Client: What is the starting design, and how does it sit?

The target is RuvA, a Holliday junction branch migration subunit from Coprothermobacter: MLLKVSGTLSQEDESYWFSLKTGLSIEVTRCTTRAGDGEYLFFVSFDNDIRVFVFSNKEEFGLFQVLKNVKGVGNIKASRILSLYDVQQLLNMIKAGDEHELALLPGIGERTAKRIVAELSGRLTHTRHDFDNDFMEVVNAACDLGYERNVVTELLNGSSEWRDKTLEDALRWVIRELNKKA

The starting binder is: REERFRNAARFLTQKLLQALINGESGGPSIIEALRDFFEDMGLTPEEAEEVFDQALEFLERAIRR

Computed backbone of the complex, before any changes:
């Protein structure tokens, strides 16, 4: 679930902070090459602890969701990739089959870099730079709530009712539909 | 069970952050409104309380003036 937020993304020491117009600041993990004033997107995650990931656009979030699910990559390695390479740079690497630059990143190596290129290539053969972000957001959010991906995917493909809803309302619809069938 | 708990904590934290970003002071009312949502997910009252604690602990740790 993405939150739109206006403010300032900046680095202080080894941490990134997002300053709200209200005067408060939030510690964030950078998933964009952008910095400074603007409109950003927040994604809240809970692995070992709760973290806020920040993106400059939905394309970055779409790539993040693909990257974090690649074996050997997680939220932190995905964020590092997106902090160093913009969407177009990543797409150019994939198009060229050039995983060598990714393999030089700490913790990635050649094996994981090949997995990244393969996974992104498979996704891009269906649309150039377009992901079905609404579909992916609902599926990922429902899976984050503990529902099985195959079951949620089949439900969403079988109806368009959820597409006219906010993400929260679509999730409520998914929960209610799956409880009916149970 | 562990995944469902973590995801509920993420969801609550995101709602509280959204209220903070918008300048709203409705933290307690957000918690009340989400109670039915957590029950629909199958959380016990004890699990729901622990979810609230996780979200509040994050806000106290990660937010500053």

Consultant: It is a 65-residue, three-helix minibinder. Its first helix lies across target Leu3, Val44 and Phe46, its second meets the helical region around target Ile175, and its tail pairs with the strand carrying target Ser25 and Glu27. Every structure and outcome here is computed, with no experimental check.

Client: Could N7Y, D40T and F58K tighten the predicted hold? Binder Asn7 hydrogen-bonds to target Asp144's backbone, Asp40 grazes target Ile175, and Phe58 rests on target Ile50 and Val52.

Consultant: No, the predicted hold is far looser, with no reliable placement. Putting a charge against hydrophobic residues may hurt, but any of the substitutions could be responsible.

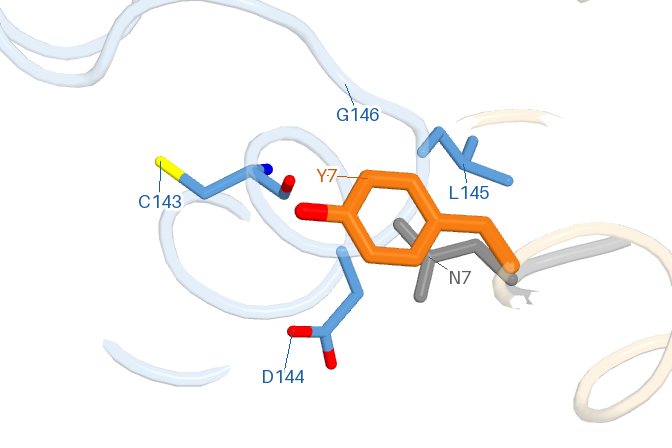
N7Y overlaid on the earlier pose near target Asp144 and Leu145, with the old side chain gray, the new orange and target residues blue. Only one of the repeated predictions is pictured each time, with dashes for its possible hydrogen bonds; a bond that most other predictions lack is treated as absent in the text.

Client: Is a candidate with T13S, M41S and A62R predicted to bind less or more avidly? Binder Thr13 touches target Val44 and Ile50, Met41 touches target Leu145, and Ala62 pairs backbones with target Glu27.

Consultant: Far less avidly, the predictions say. No trustworthy pose emerges; the serines may remove needed nonpolar surface.

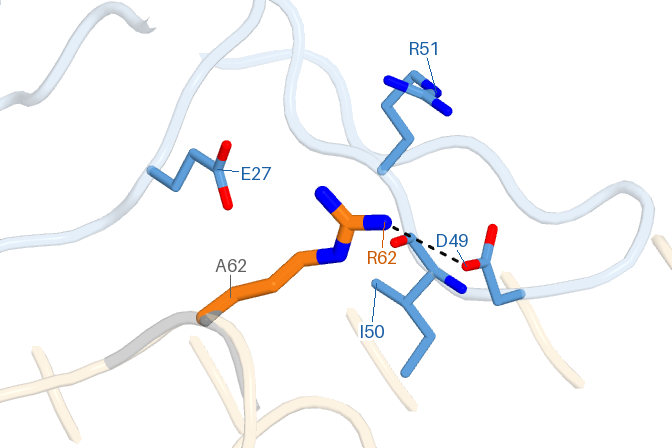
A62R beside target Glu27, Asp49, Ile50 and Arg51.

Client: Is A62I with I63V better, worse or the same? Next to binder Ala62's backbone pairing, Ile63 contacts target Leu24 and Ile26.

Consultant: Better in predicted binding, making this the current lead. Binder Ile62 keeps the pairing and adds target Ile26 and Ile50, while Val63 retains target Leu24. The pose shifts, and binder Arg10 gains a hydrogen bond to target Leu145's backbone. Fuller hydrophobic packing probably helps.

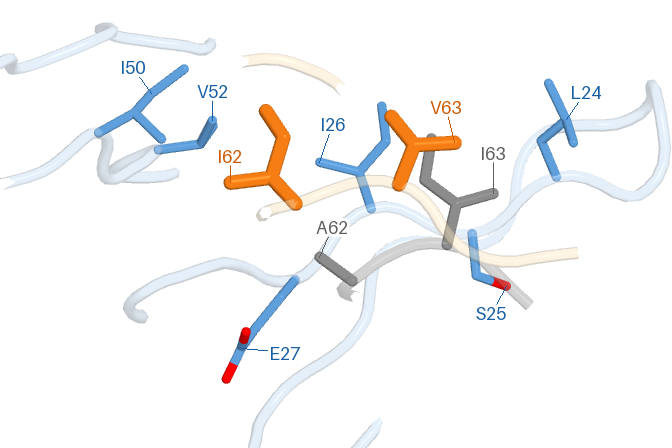
A62I and I63V among target Leu24, Ile26, Glu27 and Ile50.

Client: Could E3R and R61F strengthen the modelled grip? Binder Glu3 brushes target Gly146, while Arg61 touches target Ile50 and forms a salt bridge with target Asp49.

Consultant: No, the modelled grip weakens. Binder Arg3 finds no lasting partner, and Phe61 keeps only target Ile50. Losing the charge pair is a likely cost.

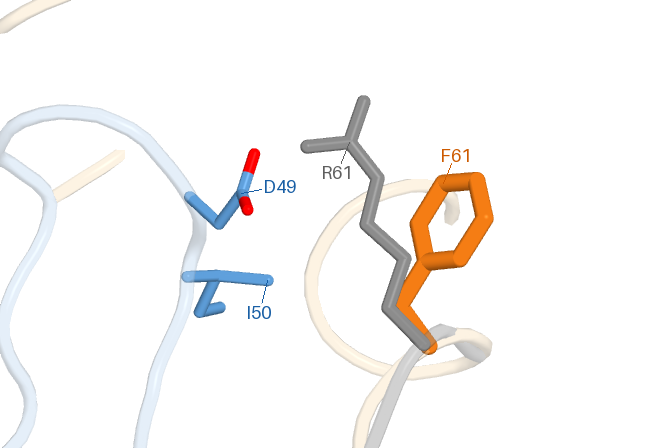
R61F next to target Asp49 and Ile50.

Client: How avidly is the candidate with G23A, F58V and R65I expected to bind? Binder Gly23 has no stable contact, Phe58 now lies on target Phe46 and Ile50, and Arg65 skims target Leu24.

Consultant: About as avidly as the current lead, by prediction, so the lead stays. Binder Ala23 grazes target Thr22, Val58 loses target Phe46, and Ile65 settles on target Leu24. Gains and losses may cancel.

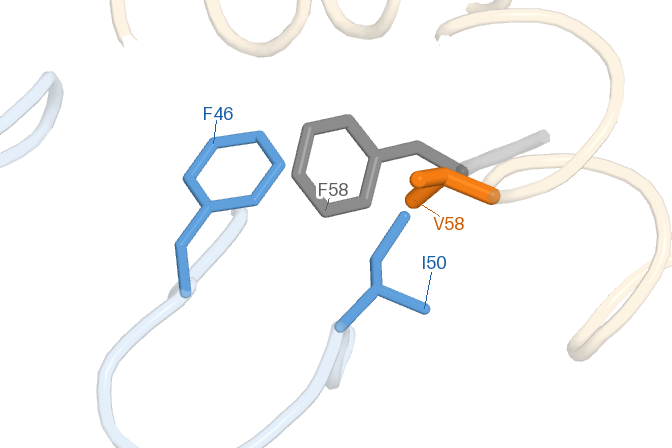
F58V with target Phe46 and Ile50.

Client: Where do R10Y, Q18K and F58Y rank? Binder Arg10 hydrogen-bonds to the backbones of target Phe46 and Leu145, Gln18 touches target Leu3, and Phe58 covers target Phe46 and Ile50.

Consultant: About the same in computed binding, and they are not kept. All three preserve their packing, and binder Tyr10 retains the bond to target Phe46, which may explain the tolerance.

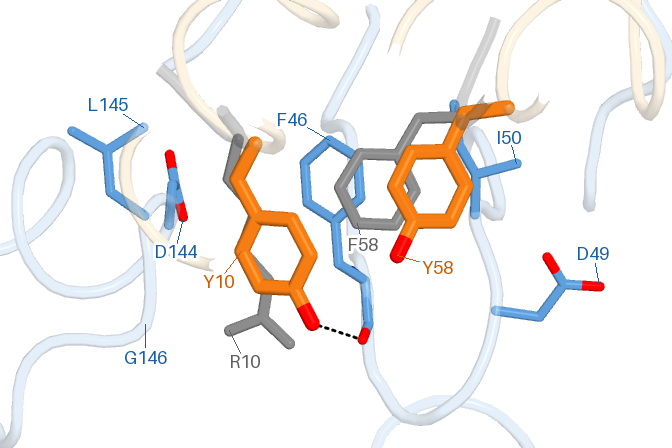
R10Y and F58Y near target Phe46, Ile50 and Leu145.

Client: Could D40Y and M41L give a firmer computed hold? In the second helix, binder Asp40 pairs with target Arg172, and Met41 contacts target Ile175.

Consultant: No, a looser one is expected. Binder Tyr40 leans on target Arg176, and Leu41 only brushes target Asn179. Giving up both the salt bridge and the hydrophobic contact plausibly weakens this patch.

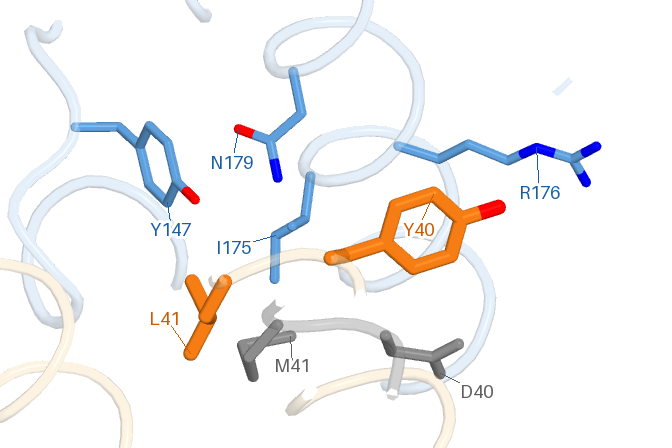
D40Y and M41L near target Ile175, Arg176 and Asn179, with the old binder overlaid on the new pose.

Client: Is predicted binding less or more avid with R10I, D40N and F58N? These replace the binder's hydrogen bonds to target Phe46 and Leu145, its salt bridge to target Arg172, and its ring on target Phe46 and Ile50.

Consultant: Less avid, as modelled. Binder Ile10 keeps just packing on target Phe46, Asn58 keeps just target Ile50, and Asn40 disengages. Each loss could contribute.

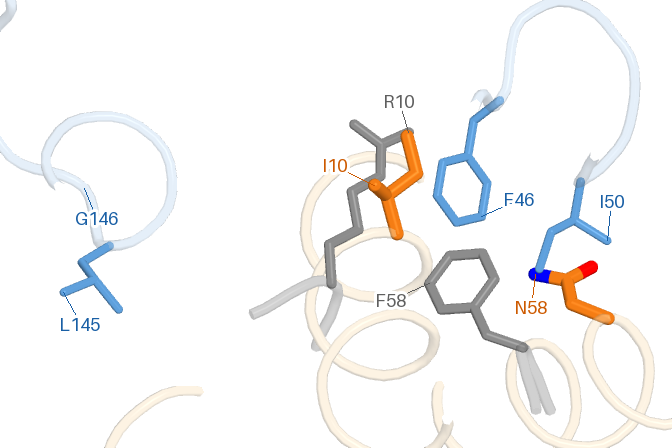
R10I and F58N around target Phe46, Ile50 and Leu145.

Client: Are Q14M and R64D better, worse or the same? Binder Gln14 sits on target Val44 and Phe46. Arg64 pairs with target Glu12, touches target Trp17 and bonds to target Ser25's backbone.

Consultant: Worse for predicted binding. Binder Met14 adds target Met1, but Asp64 loses the salt bridge while keeping its other contacts. An acid near target Glu12 may outweigh the added packing.

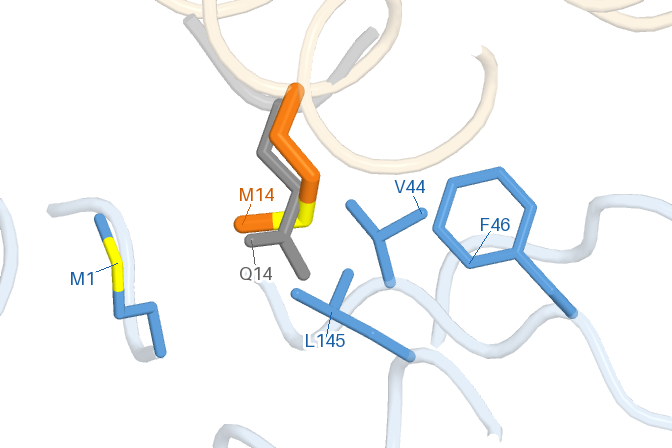
Q14M among target Met1, Val44, Phe46 and Leu145.

Client: Could R4Y, K15Y and R65I tighten the modelled hold? Binder Arg4 hydrogen-bonds to target Asn179's backbone, Lys15 pairs with target Glu168 near the like-charged Arg172, and Arg65 skims target Leu24.

Consultant: No, the predicted hold stays similar, and the current lead stands. Binder Tyr4 lies on target Ile175 and Asn179, Tyr15 on target Glu168, and Ile65 on target Leu24. Packing and reduced repulsion may offset the lost polar bonds.

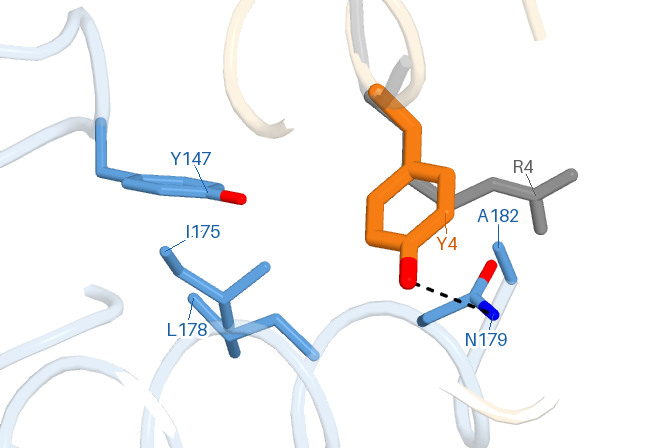
R4Y beside target Ile175 and Asn179.

Client: Is the candidate with R4L and L20H predicted to bind less or more avidly? Binder Arg4 bonds to target Asn179, and Leu20 rests against target Leu24.

Consultant: Much less avidly, by prediction. Neither new residue maintains a contact, and binder Arg10 loses its bond to target Leu145. Histidine may be too polar for this hydrophobic spot, though its effect is not isolated.

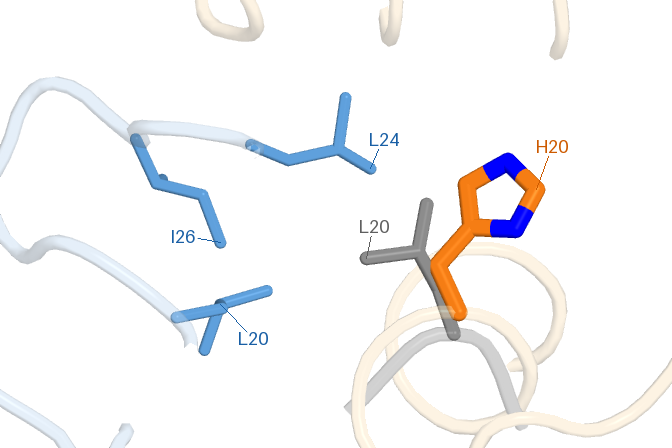
L20H near target Leu20, Leu24 and Ile26.

Client: How do K15H and I62F compare? Binder Lys15 pairs with target Glu168, and Ile62 fits against target Ile26 and Ile50.

Consultant: Computed binding is worse. Binder His15 hydrogen-bonds to target Glu168, while Phe62 leaves target Ile26 and adds Arg51 and Val52. Binder Arg61's salt bridge disappears too, so the ring may disturb the local fit.

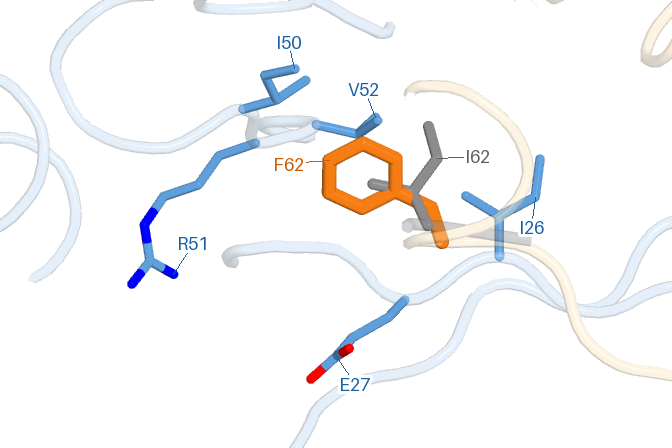
I62F among target Ile26, Ile50, Arg51 and Val52.

Client: Could K15A, L17A and D40K improve the predicted grip? Binder Lys15 and Asp40 pair with target Glu168 and Arg172, respectively, and Leu17 touches target Leu3.

Consultant: No, the expected grip is far weaker, without a dependable pose. Trimming two side chains and placing lysine near target arginines could all contribute.

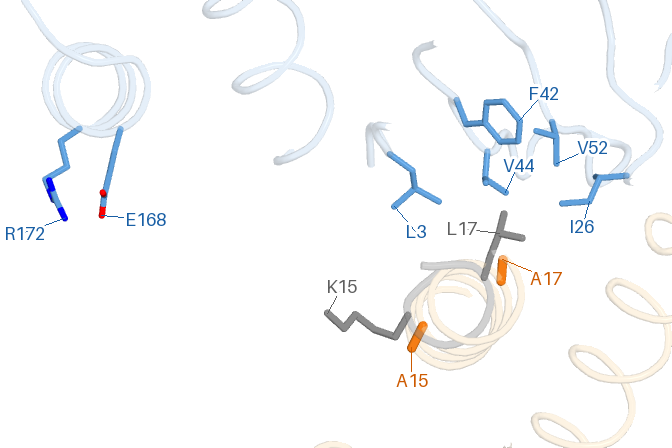
L17A and K15A near target Leu3, Ile26, Glu168 and Arg172.

Client: With L20I, G27E and R61K, is computed binding less or more avid? Binder Leu20 touches target Leu24, Gly27 has no regular partner, and Arg61 engages target Asp49 and Ile50.

Consultant: More avid in the predictions, so this candidate becomes the current lead. Binder Lys61 preserves the salt bridge, Ile20 makes only light contact, and Glu27 stays uninvolved. Binder Leu17 gains target Ile26, but the contacts do not clearly explain the improvement.

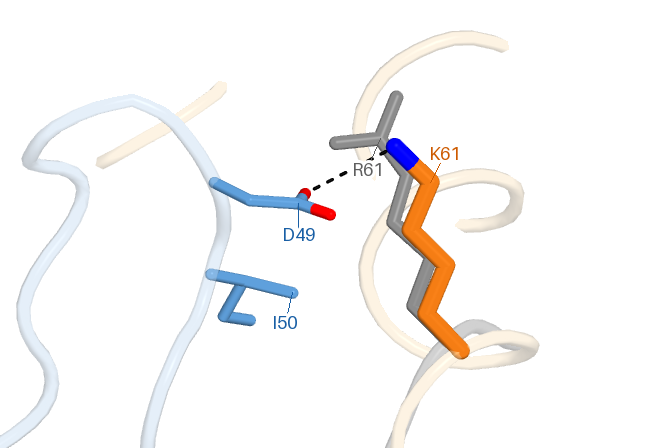
R61K beside target Asp49 and Ile50.

Client: Are E2S, Q14V and M41F better, worse or the same? Binder Glu2 has no steady partner, Gln14 meets target Val44 and Phe46, and Met41 meets target Ile175.

Consultant: Better for modelled binding, and all three carry forward. Binder Ser2 remains free, Val14 adds target Met1 and Leu3, and Phe41 keeps target Ile175 while its backbone bonds to target Asn179. Binder Asp40 also gains a salt bridge with target Arg176. Closer fit at both patches probably contributes.

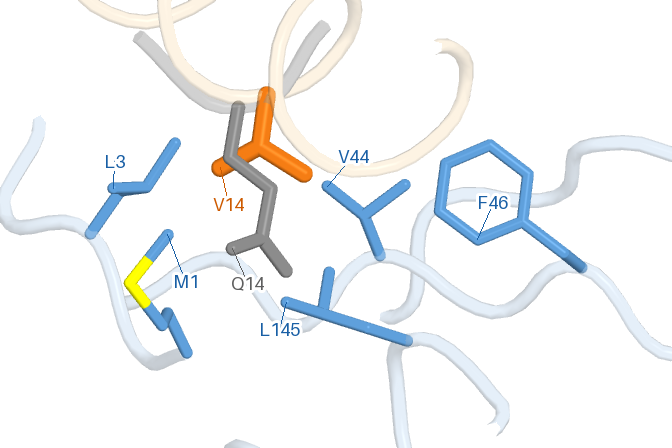
Q14V among target Met1, Leu3, Val44 and Phe46.

Client: Could V14F, L17W and F58I give a tighter modelled hold? Binder Val14 touches target Met1, Leu3, Val44 and Phe46; Leu17, target Leu3 and Ile26; and Phe58, target Phe46 and Ile50.

Consultant: No, a much looser hold is predicted. Binder Trp17 reaches more residues and Ile58 keeps its partners, but Phe14 loses target Val44 and Phe46, and binder Arg10's bond to target Leu145 goes. Two bulky rings may crowd the helix out of position.

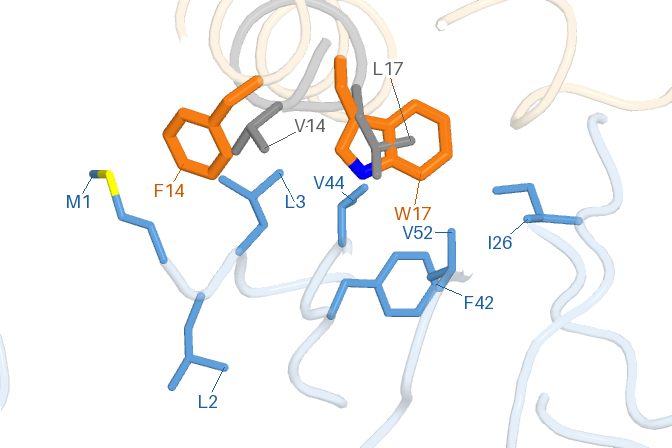
L17W and V14F against target Met1, Leu3, Phe42 and Val44.

Client: Which design is best overall?

Consultant: The one carrying E2S, Q14V, L20I, G27E, M41F, R61K, A62I and I63V. Its predicted binding is far better than the start's, with a confidently modelled interface.

Its sequence is: RSERFRNAARFLTVKLLQAIINGESGEPSIIEALRDFFEDFGLTPEEAEEVFDQALEFLEKIVRR

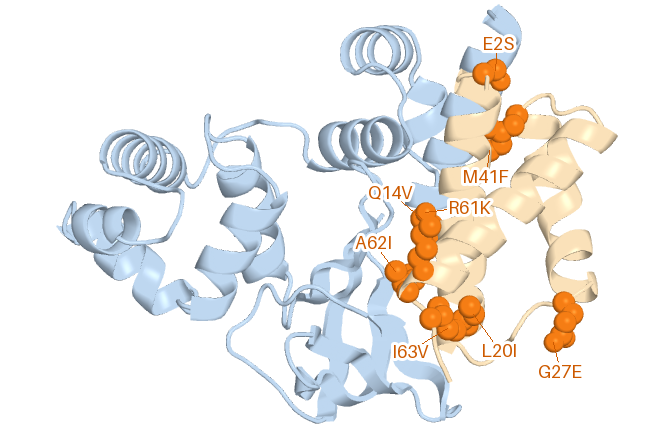
The final complex, with the target pale blue, the binder pale orange and side chains differing from the start as orange spheres.

Client: What does this target want from a binder?

Consultant: The predictions favor moderately sized hydrophobics: binder Val14, Leu17 and Ile21 over the patch around target Leu3, and Ile62 against target Ile50, with the tail's backbone pairing intact. Binder Phe11 and Phe41 cover target Ile175, while position 58 tolerates phenylalanine, tyrosine or valine.

They also favor complementary charges: binder Asp40 facing target Arg172 and Arg176, a basic residue at 61 facing target Asp49, and Arg64 facing target Glu12. Binder position 10 suits a long side chain that can hydrogen-bond to the target's backbone.

They disfavor breaking those charge pairs, bulky rings at 14, 17 or 62, and histidine at 20. Because substitutions came in groups, each single-position preference remains an inference.